Scientist: The target is an antitermination protein, and the binder is a 63-residue minibinder.

Target sequence: MRDIQMVLERWGAWAANNHEDVTWSSIAAGFKGLIPSKVKSRPQCCDDDAMIICGCMARLKKNNSDLHDLLVDYYVVGMTFMSLAGKHCCSDGYIGKRLQKAEGIIEGMLMALDIRLEMDIVVNNSN

Starting design: MTPLEELERRVREFAAALNEVIEKLSQTLDEEERENLMARKFLARAYLKGAQRDLYEYQKANQ

Predicted structure:
């Protein structure tokens, strides 16, 4: 059994903390703190787990780009349900249902491919 | 569509997606929106690298 929300939270933190820096004249601009700190402060997954999740995300983007974008907005960008509902002109409840669907698709991909992650050690380890 | 053609299509699609994000980034001035696009660019590059690796591995296995 896997806690897919924990998996995606750690992947999202990885993506938020590891995007490529633009190395220019940022000296004059002082861009500190532009990405929401709540996402960046979450525990990150390791690079190997992140690449596996990126493979699943790439498949989701091909088959249902709207659900892919929803996961990115929520887990990487850190948008709230309220902000997402406003962006998509729908209710918070609808956003929650679509997120659960997207999460289930990623979990299903991991299950179908019999994938084990390093971060799985947190999920239901009865030893 | 053959497995090779499908893999080549995936590379083209993710390359196009990366180019689209780069173009949006060149047109965007809002700092918060730029940061979001930078994160999306990072992911688009990761997806492209994965597709390129999959194509390479297929070609290597089917020499």
């Amino acid at each position: 059994m896997r806690d897919i929300q924990m998996v995606l939270e750690r992947w999202g933190a990885w993506a938020a903390n590891n995007h490529e820096d633009v190395t220019w004249s940022s000296i004059a601009a002082g861009f500190k703190g532009l990405i929401p700190s709540k996402v960046k402060s979450r525990p990150q997954c390791c690079d190997d787990d992140a690449m596996i999740i990126c493979g699943c995300m790439a498949r989701l983007k091909k088959n249902n780009s709207d659900l892919h974008d929803l996961l990115v907005d929520y887990y990487v960008v850190g948008m709230t349900f309220m902000s997402l509902a406003g962006k998509h002109c729908c209710s918070d409840g609808y956003i929650g249902k679509r997120l659960q669907k997207a999460e289930g698709i990623i979990e299903g991909m991991l299950m179908a491919l019999d994938i084990r992650l390093e971060m799985d050690i947190v999920v239901n380890n009865s030893n | 569509m053959t497995p090779l053609e499908e893999l080549e299509r995936r590379v083209r699609e993710f390359a196009a997606a990366l180019n689209e994000v780069i173009e949006k980034l060149s047109q965007t001035l809002d700092e918060e929106e730029r940061e979001n696009l930078m994160a999306r660019k990072f992911l688009a590059r990761a997806y492209l690298k994965g597709a390129q690796r999959d194509l390479y591995e297929y070609q290597k296995a089917n020499q």

How does the starting design sit on the target?

Colleague: All the structures and binding outcomes here come from computational prediction, and none is a measurement. The binder's second helix supplies most of the interface. Its Phe42 rests against target Trp14, Ala15, Asn18 and His19, its Leu43 against Trp11 and Val72, and its Tyr47 against a patch around Met57 and His68. Binder Arg40 pairs with two target aspartates. From the first helix, Phe14 meets target Ala58, while Glu6, Arg9 and Arg10 lie near target Lys62.

Scientist: What does Tyr47Glu do?

Colleague: It is predicted to destabilize the complex severely. The tyrosine lies against target Cys54, Met57, Ala58, Lys61 and His68, and hydrogen bonds to that histidine. With glutamate, the binder cannot be placed reliably, probably because a short, charged side chain is ill suited to covering this largely nonpolar patch.

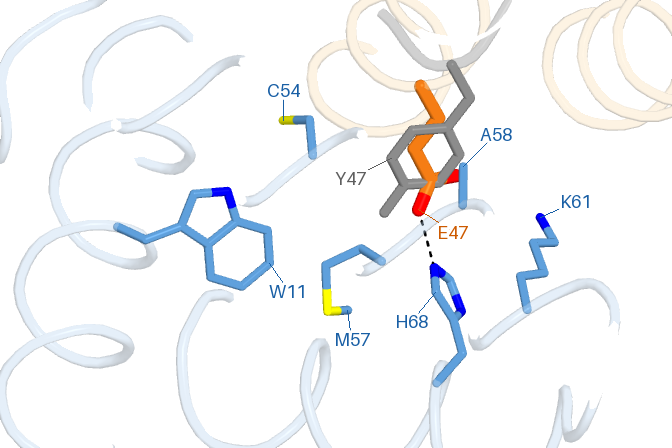
Tyr47Glu, with the old side chain in gray, the new one in orange, and target residues including Cys54, Met57 and His68 in blue. In every panel, a dashed line is a polar contact in that particular model; a bond that most other predictions lack is treated as absent in the text.

Scientist: And Phe42Tyr?

Colleague: That mutant is a far poorer predicted binder than the starting design. Phenylalanine fits against target Trp14, Ala15, Asn18 and His19, whereas tyrosine leaves the binding arrangement uncertain. The only addition is a hydroxyl, which may lack either room or a hydrogen bonding partner.

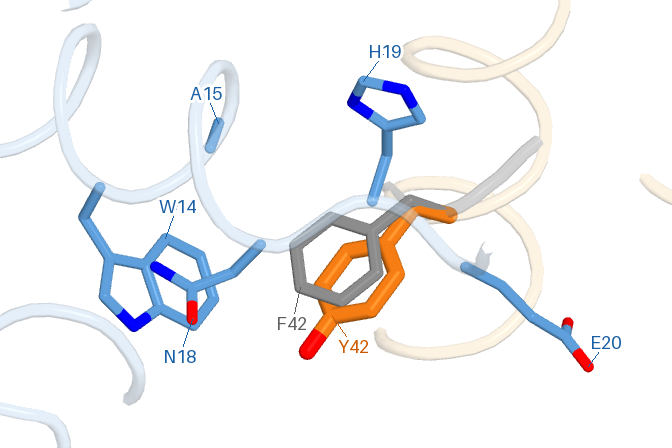
Phe42Tyr overlaid on the earlier design's pose, beside target Trp14, Asn18 and His19.

Scientist: What about Phe14Arg, on the first helix?

Colleague: The prediction is a much less stable complex. The ring that covered target Ala58 is gone, and no dependable pose emerges. An alanine methyl group presumably offers little to arginine's charged tip.

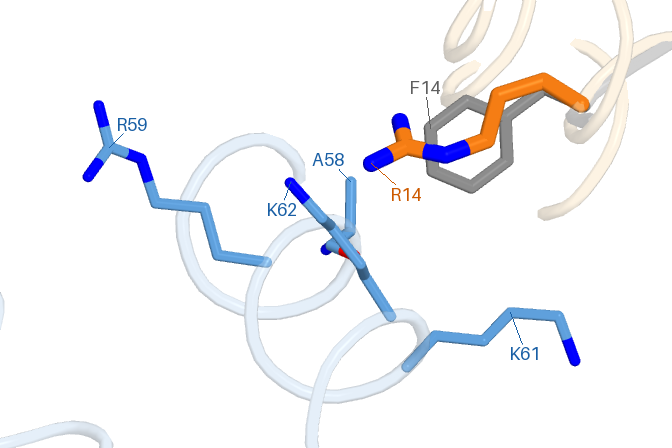
Phe14Arg superimposed on the earlier design's pose, near target Ala58, Arg59, Lys61 and Lys62.

Scientist: How does Arg40Lys fare?

Colleague: It is predicted to stabilize the complex greatly, and this mutant becomes the best design so far. Arginine forms salt bridges with target Asp69 and Asp73 and leans on Val72. Lysine keeps Asp73 and Val72, loses Asp69, and remains near the like charge of target Lys87. Those contacts do not explain the gain.

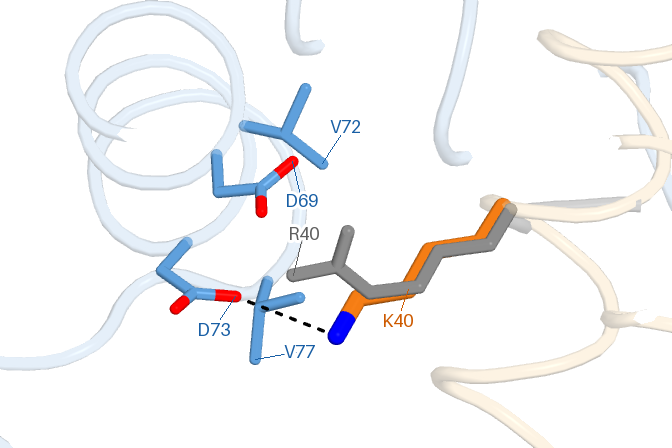
Arg40Lys with target Asp69, Val72, Asp73 and Val77.

Scientist: With Lys40 in the binder, what happens with Asn36Gly?

Colleague: It gives a poorer predicted binder, so the asparagine stays. That side chain sits against target Val77, which glycine hardly reaches. Glycine also tends to loosen helices, which could add to the cost.

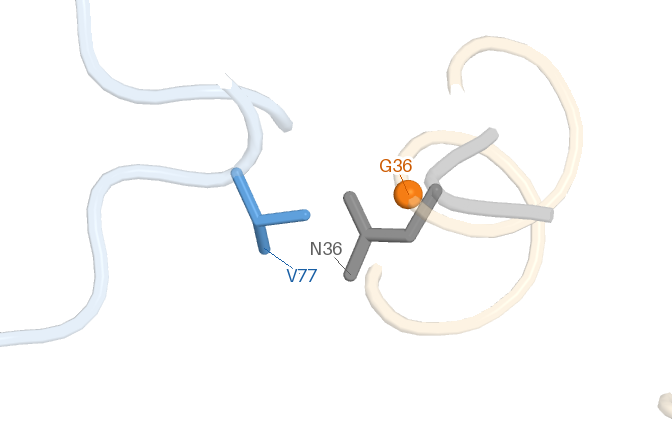
Asn36Gly beside target Val77.

Scientist: What is the result for Ala39Phe?

Colleague: Strong destabilization of the complex is predicted. The alanine, on the second helix, only grazes target Ala15, His19 and Val76, but light contact need not mean spare room. The mutant has no reliable placement, suggesting that a ring is too large for the gap.

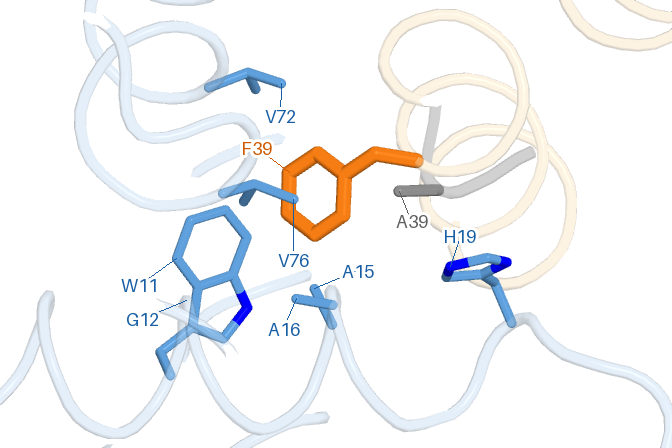
Ala39Phe overlaid on the earlier design's pose, among target Ala15, His19 and Val76.

Scientist: And Phe14Arg, now on the binder that carries Lys40?

Colleague: It is again a far poorer predicted binder. Here the phenylalanine touches both Ala58 and Lys62 of the target, and arginine once more leaves the pose unresolved. Besides removing the ring, it probably brings positive charge too close to target Arg59, Lys61 and Lys62.

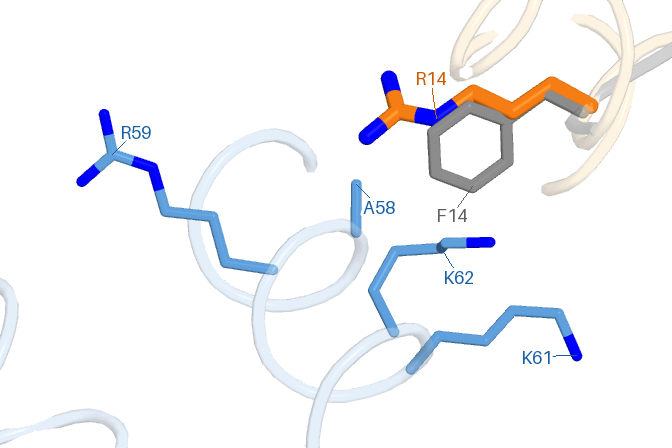
Phe14Arg superimposed on the pose of the earlier Lys40 design, near target Ala58, Arg59, Lys61 and Lys62.

Scientist: What does Phe14Ala do at that position?

Colleague: It is predicted to destabilize the complex, though less than arginine does. Alanine keeps no consistent contact with the target. Elsewhere, binder Glu35 loses its hydrogen bond to target His19, binder Tyr47 loses touch with target Lys61, and binder Arg10 approaches the like charge of target Arg59. The ring may therefore help seat the whole binder.

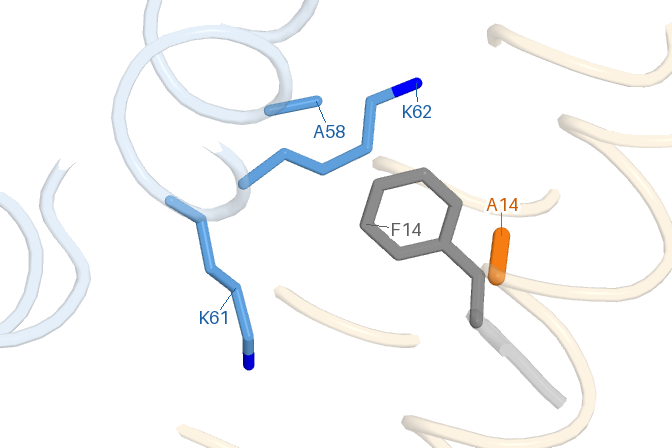
Phe14Ala with target Ala58, Lys61 and Lys62.

Scientist: How about Arg10Asp?

Colleague: This mutant is a better predicted binder and takes over as the best design so far. The arginine, on the first helix, has no lasting target contact, whereas aspartate lies against target Lys62 and forms a salt bridge with it. A salt bridge between binder Glu35 and the target's own Lys40 disappears, but matching the charge of Lys62 seems to outweigh that.

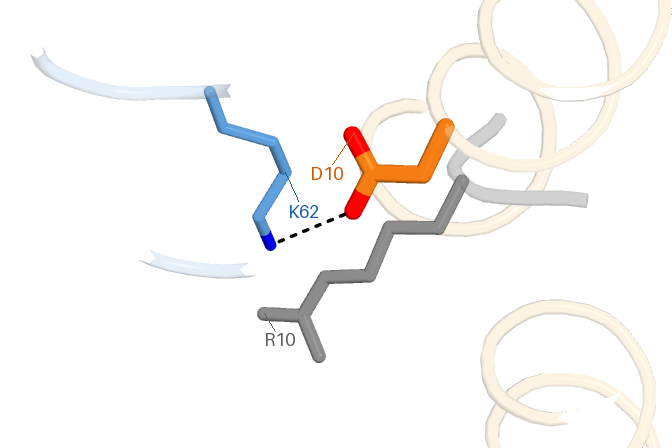
Arg10Asp beside target Lys62.

Scientist: The binder now carries Arg10Asp/Arg40Lys. What follows from Lys40Phe?

Colleague: The complex is predicted to be far less stable. Lysine can lay its hydrocarbon stem on target Val72 while its charged end pairs with Asp73. Phenylalanine yields no trustworthy pose, plausibly because it puts a bulky, uncharged ring beside the target's acidic groups.

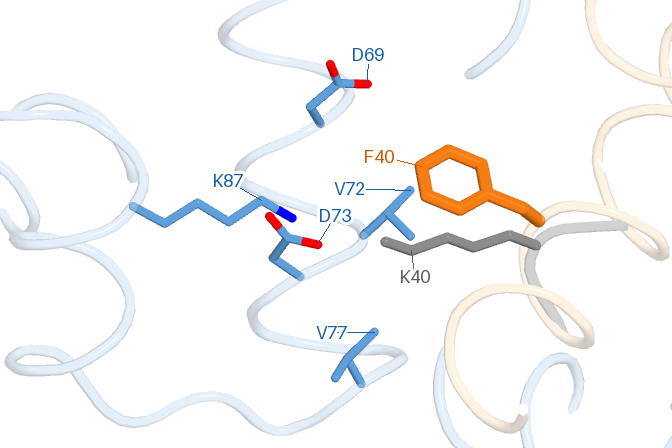
Lys40Phe overlaid on the earlier design's pose, near target Asp69, Val72 and Asp73.

Scientist: And Arg45Asn?

Colleague: Predicted stability is essentially unchanged, and the arginine is retained. Although this position is on the second helix, neither side chain engages the target consistently, which probably explains the indifference.

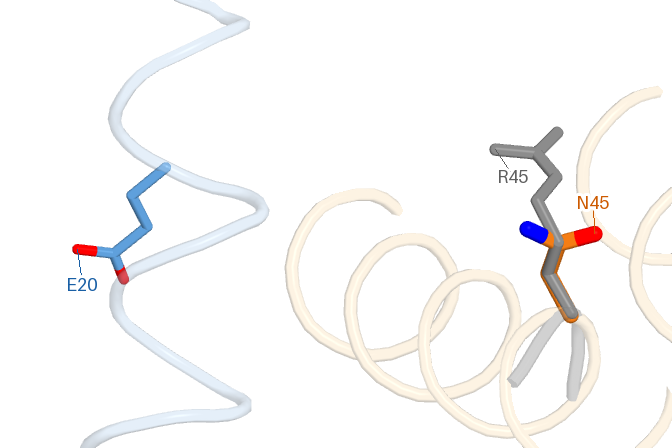
Arg45Asn with target Glu20.

Scientist: What does Tyr47Gln give?

Colleague: A much poorer predicted binder. Glutamine still hydrogen bonds to target His68 and touches Ala58, but gives up the ring's packing against Cys54, Met57, Lys61 and His68. Binder Glu35 regains its salt bridge with target Lys40, without rescuing the mutant. I infer that the hydrogen bond alone is insufficient and that tyrosine's broad surface matters.

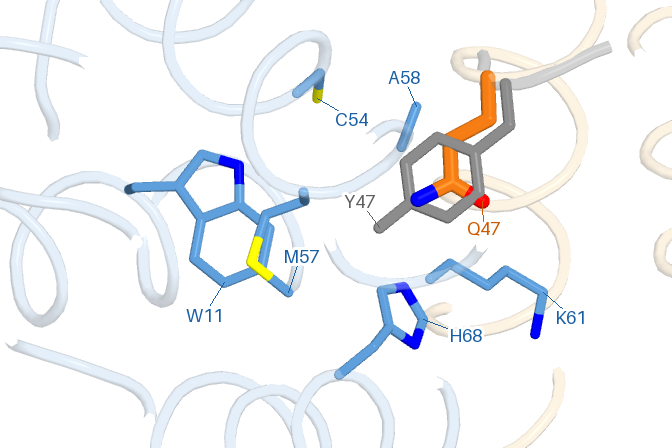
Tyr47Gln among target Cys54, Met57, Ala58, Lys61 and His68.

Scientist: How does Leu43Trp compare with the best design so far?

Colleague: It is predicted to destabilize the complex sharply. Leucine nestles among target Trp11, Ala15 and Val72, while the tryptophan mutant cannot be positioned with any certainty. Both residues are hydrophobic, so size and shape are the likely problem.

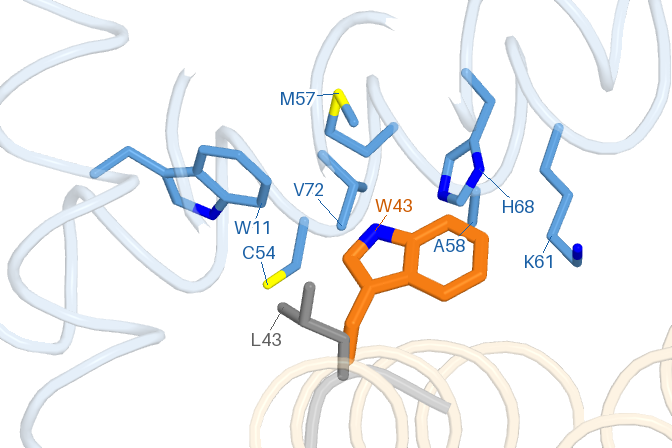
Leu43Trp superimposed on the earlier design's pose, near target Trp11, Met57, His68 and Val72.

Scientist: What about Ala39Thr?

Colleague: That makes a poorer predicted binder. Alanine now rests on target His19, and threonine touches both His19 and Val76, so added contact brings no benefit here. Its branched, polar side chain may crowd the site or suit the helix less well. Together with the phenylalanine result, this suggests the position should stay small.

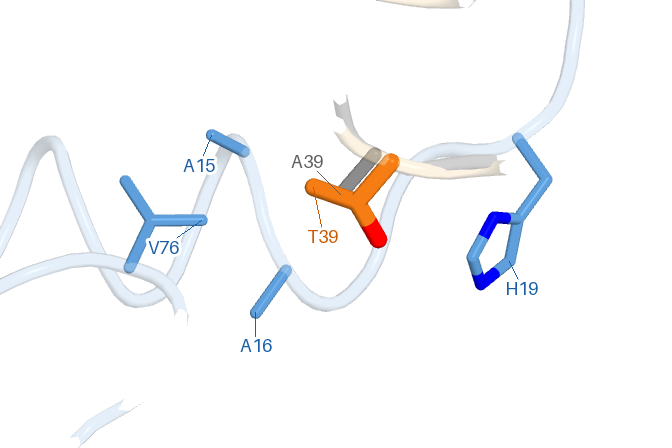
Ala39Thr with target Ala15, Ala16, His19 and Val76.

Scientist: And Ala46Ile?

Colleague: This substitution is predicted to stabilize the complex, and it joins the best design so far. Alanine just brushes target Cys54, whereas isoleucine reaches from the second helix to Trp14, Met51 and Cys54. It appears to fill a hydrophobic space that alanine leaves open.

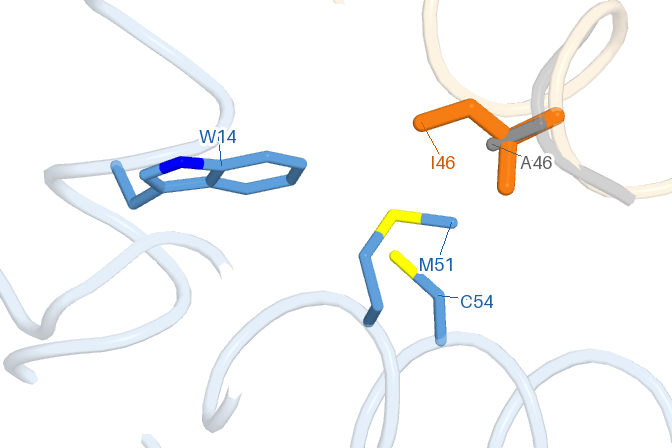
Ala46Ile among target Trp14, Met51 and Cys54.

Scientist: What happens with Glu35His?

Colleague: The mutant is about as good a predicted binder, so glutamate stays. Glutamate hydrogen bonds to target His19, while histidine bonds to the backbone of target Ala16. One polar contact apparently substitutes for the other.

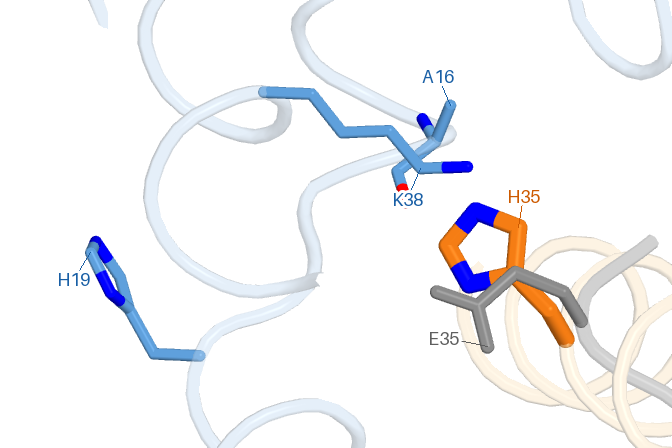
Glu35His with target Ala16, His19 and Lys38.

Scientist: Which design is best overall?

Colleague: The one carrying Arg10Asp/Arg40Lys/Ala46Ile. It is a far better predicted binder than the starting design, and its interface is modelled with confidence.

Its sequence: MTPLEELERDVREFAAALNEVIEKLSQTLDEEERENLMAKKFLARIYLKGAQRDLYEYQKANQ

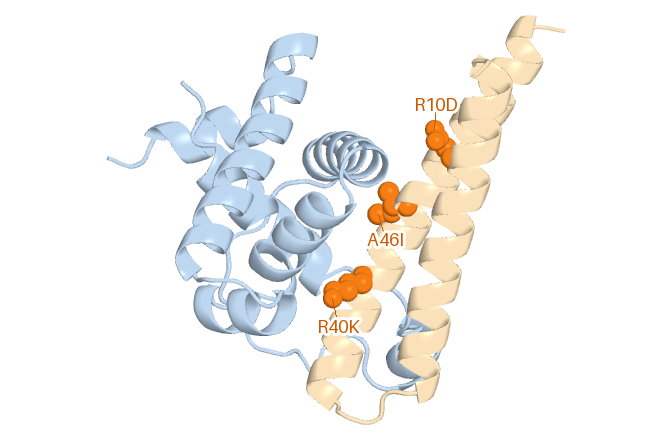
The whole final complex, with the target in pale blue, the binder in pale orange and the side chains of Arg10Asp/Arg40Lys/Ala46Ile as orange spheres.

Scientist: So what does this target want from a binder?

Colleague: The predictions favor a closely fitted hydrophobic face on the binder's second helix. That means phenylalanine at 42 against target Trp14 and His19, leucine at 43 against Trp11 and Val72, isoleucine at 46 reaching Met51 and Cys54, and tyrosine at 47 covering Met57 and Ala58 while hydrogen bonding to His68. On the first helix, they favor phenylalanine at 14 over target Ala58.

Around that face, they favor complementary charges, with aspartate at binder position 10 for target Lys62 and lysine, in preference to arginine, at 40 for target Asp73. Asparagine does better than glycine at binder position 36, while 35 and 45 each tolerate the one alternative tried.

They disfavor enlarging binder Ala39 or Leu43, adding a hydroxyl to Phe42, placing a ring at 40, or trading the rings at 14 and 47 for smaller or charged side chains. Extra bulk is predicted to help only where the target seems to have nonpolar space left to fill, as it does opposite position 46.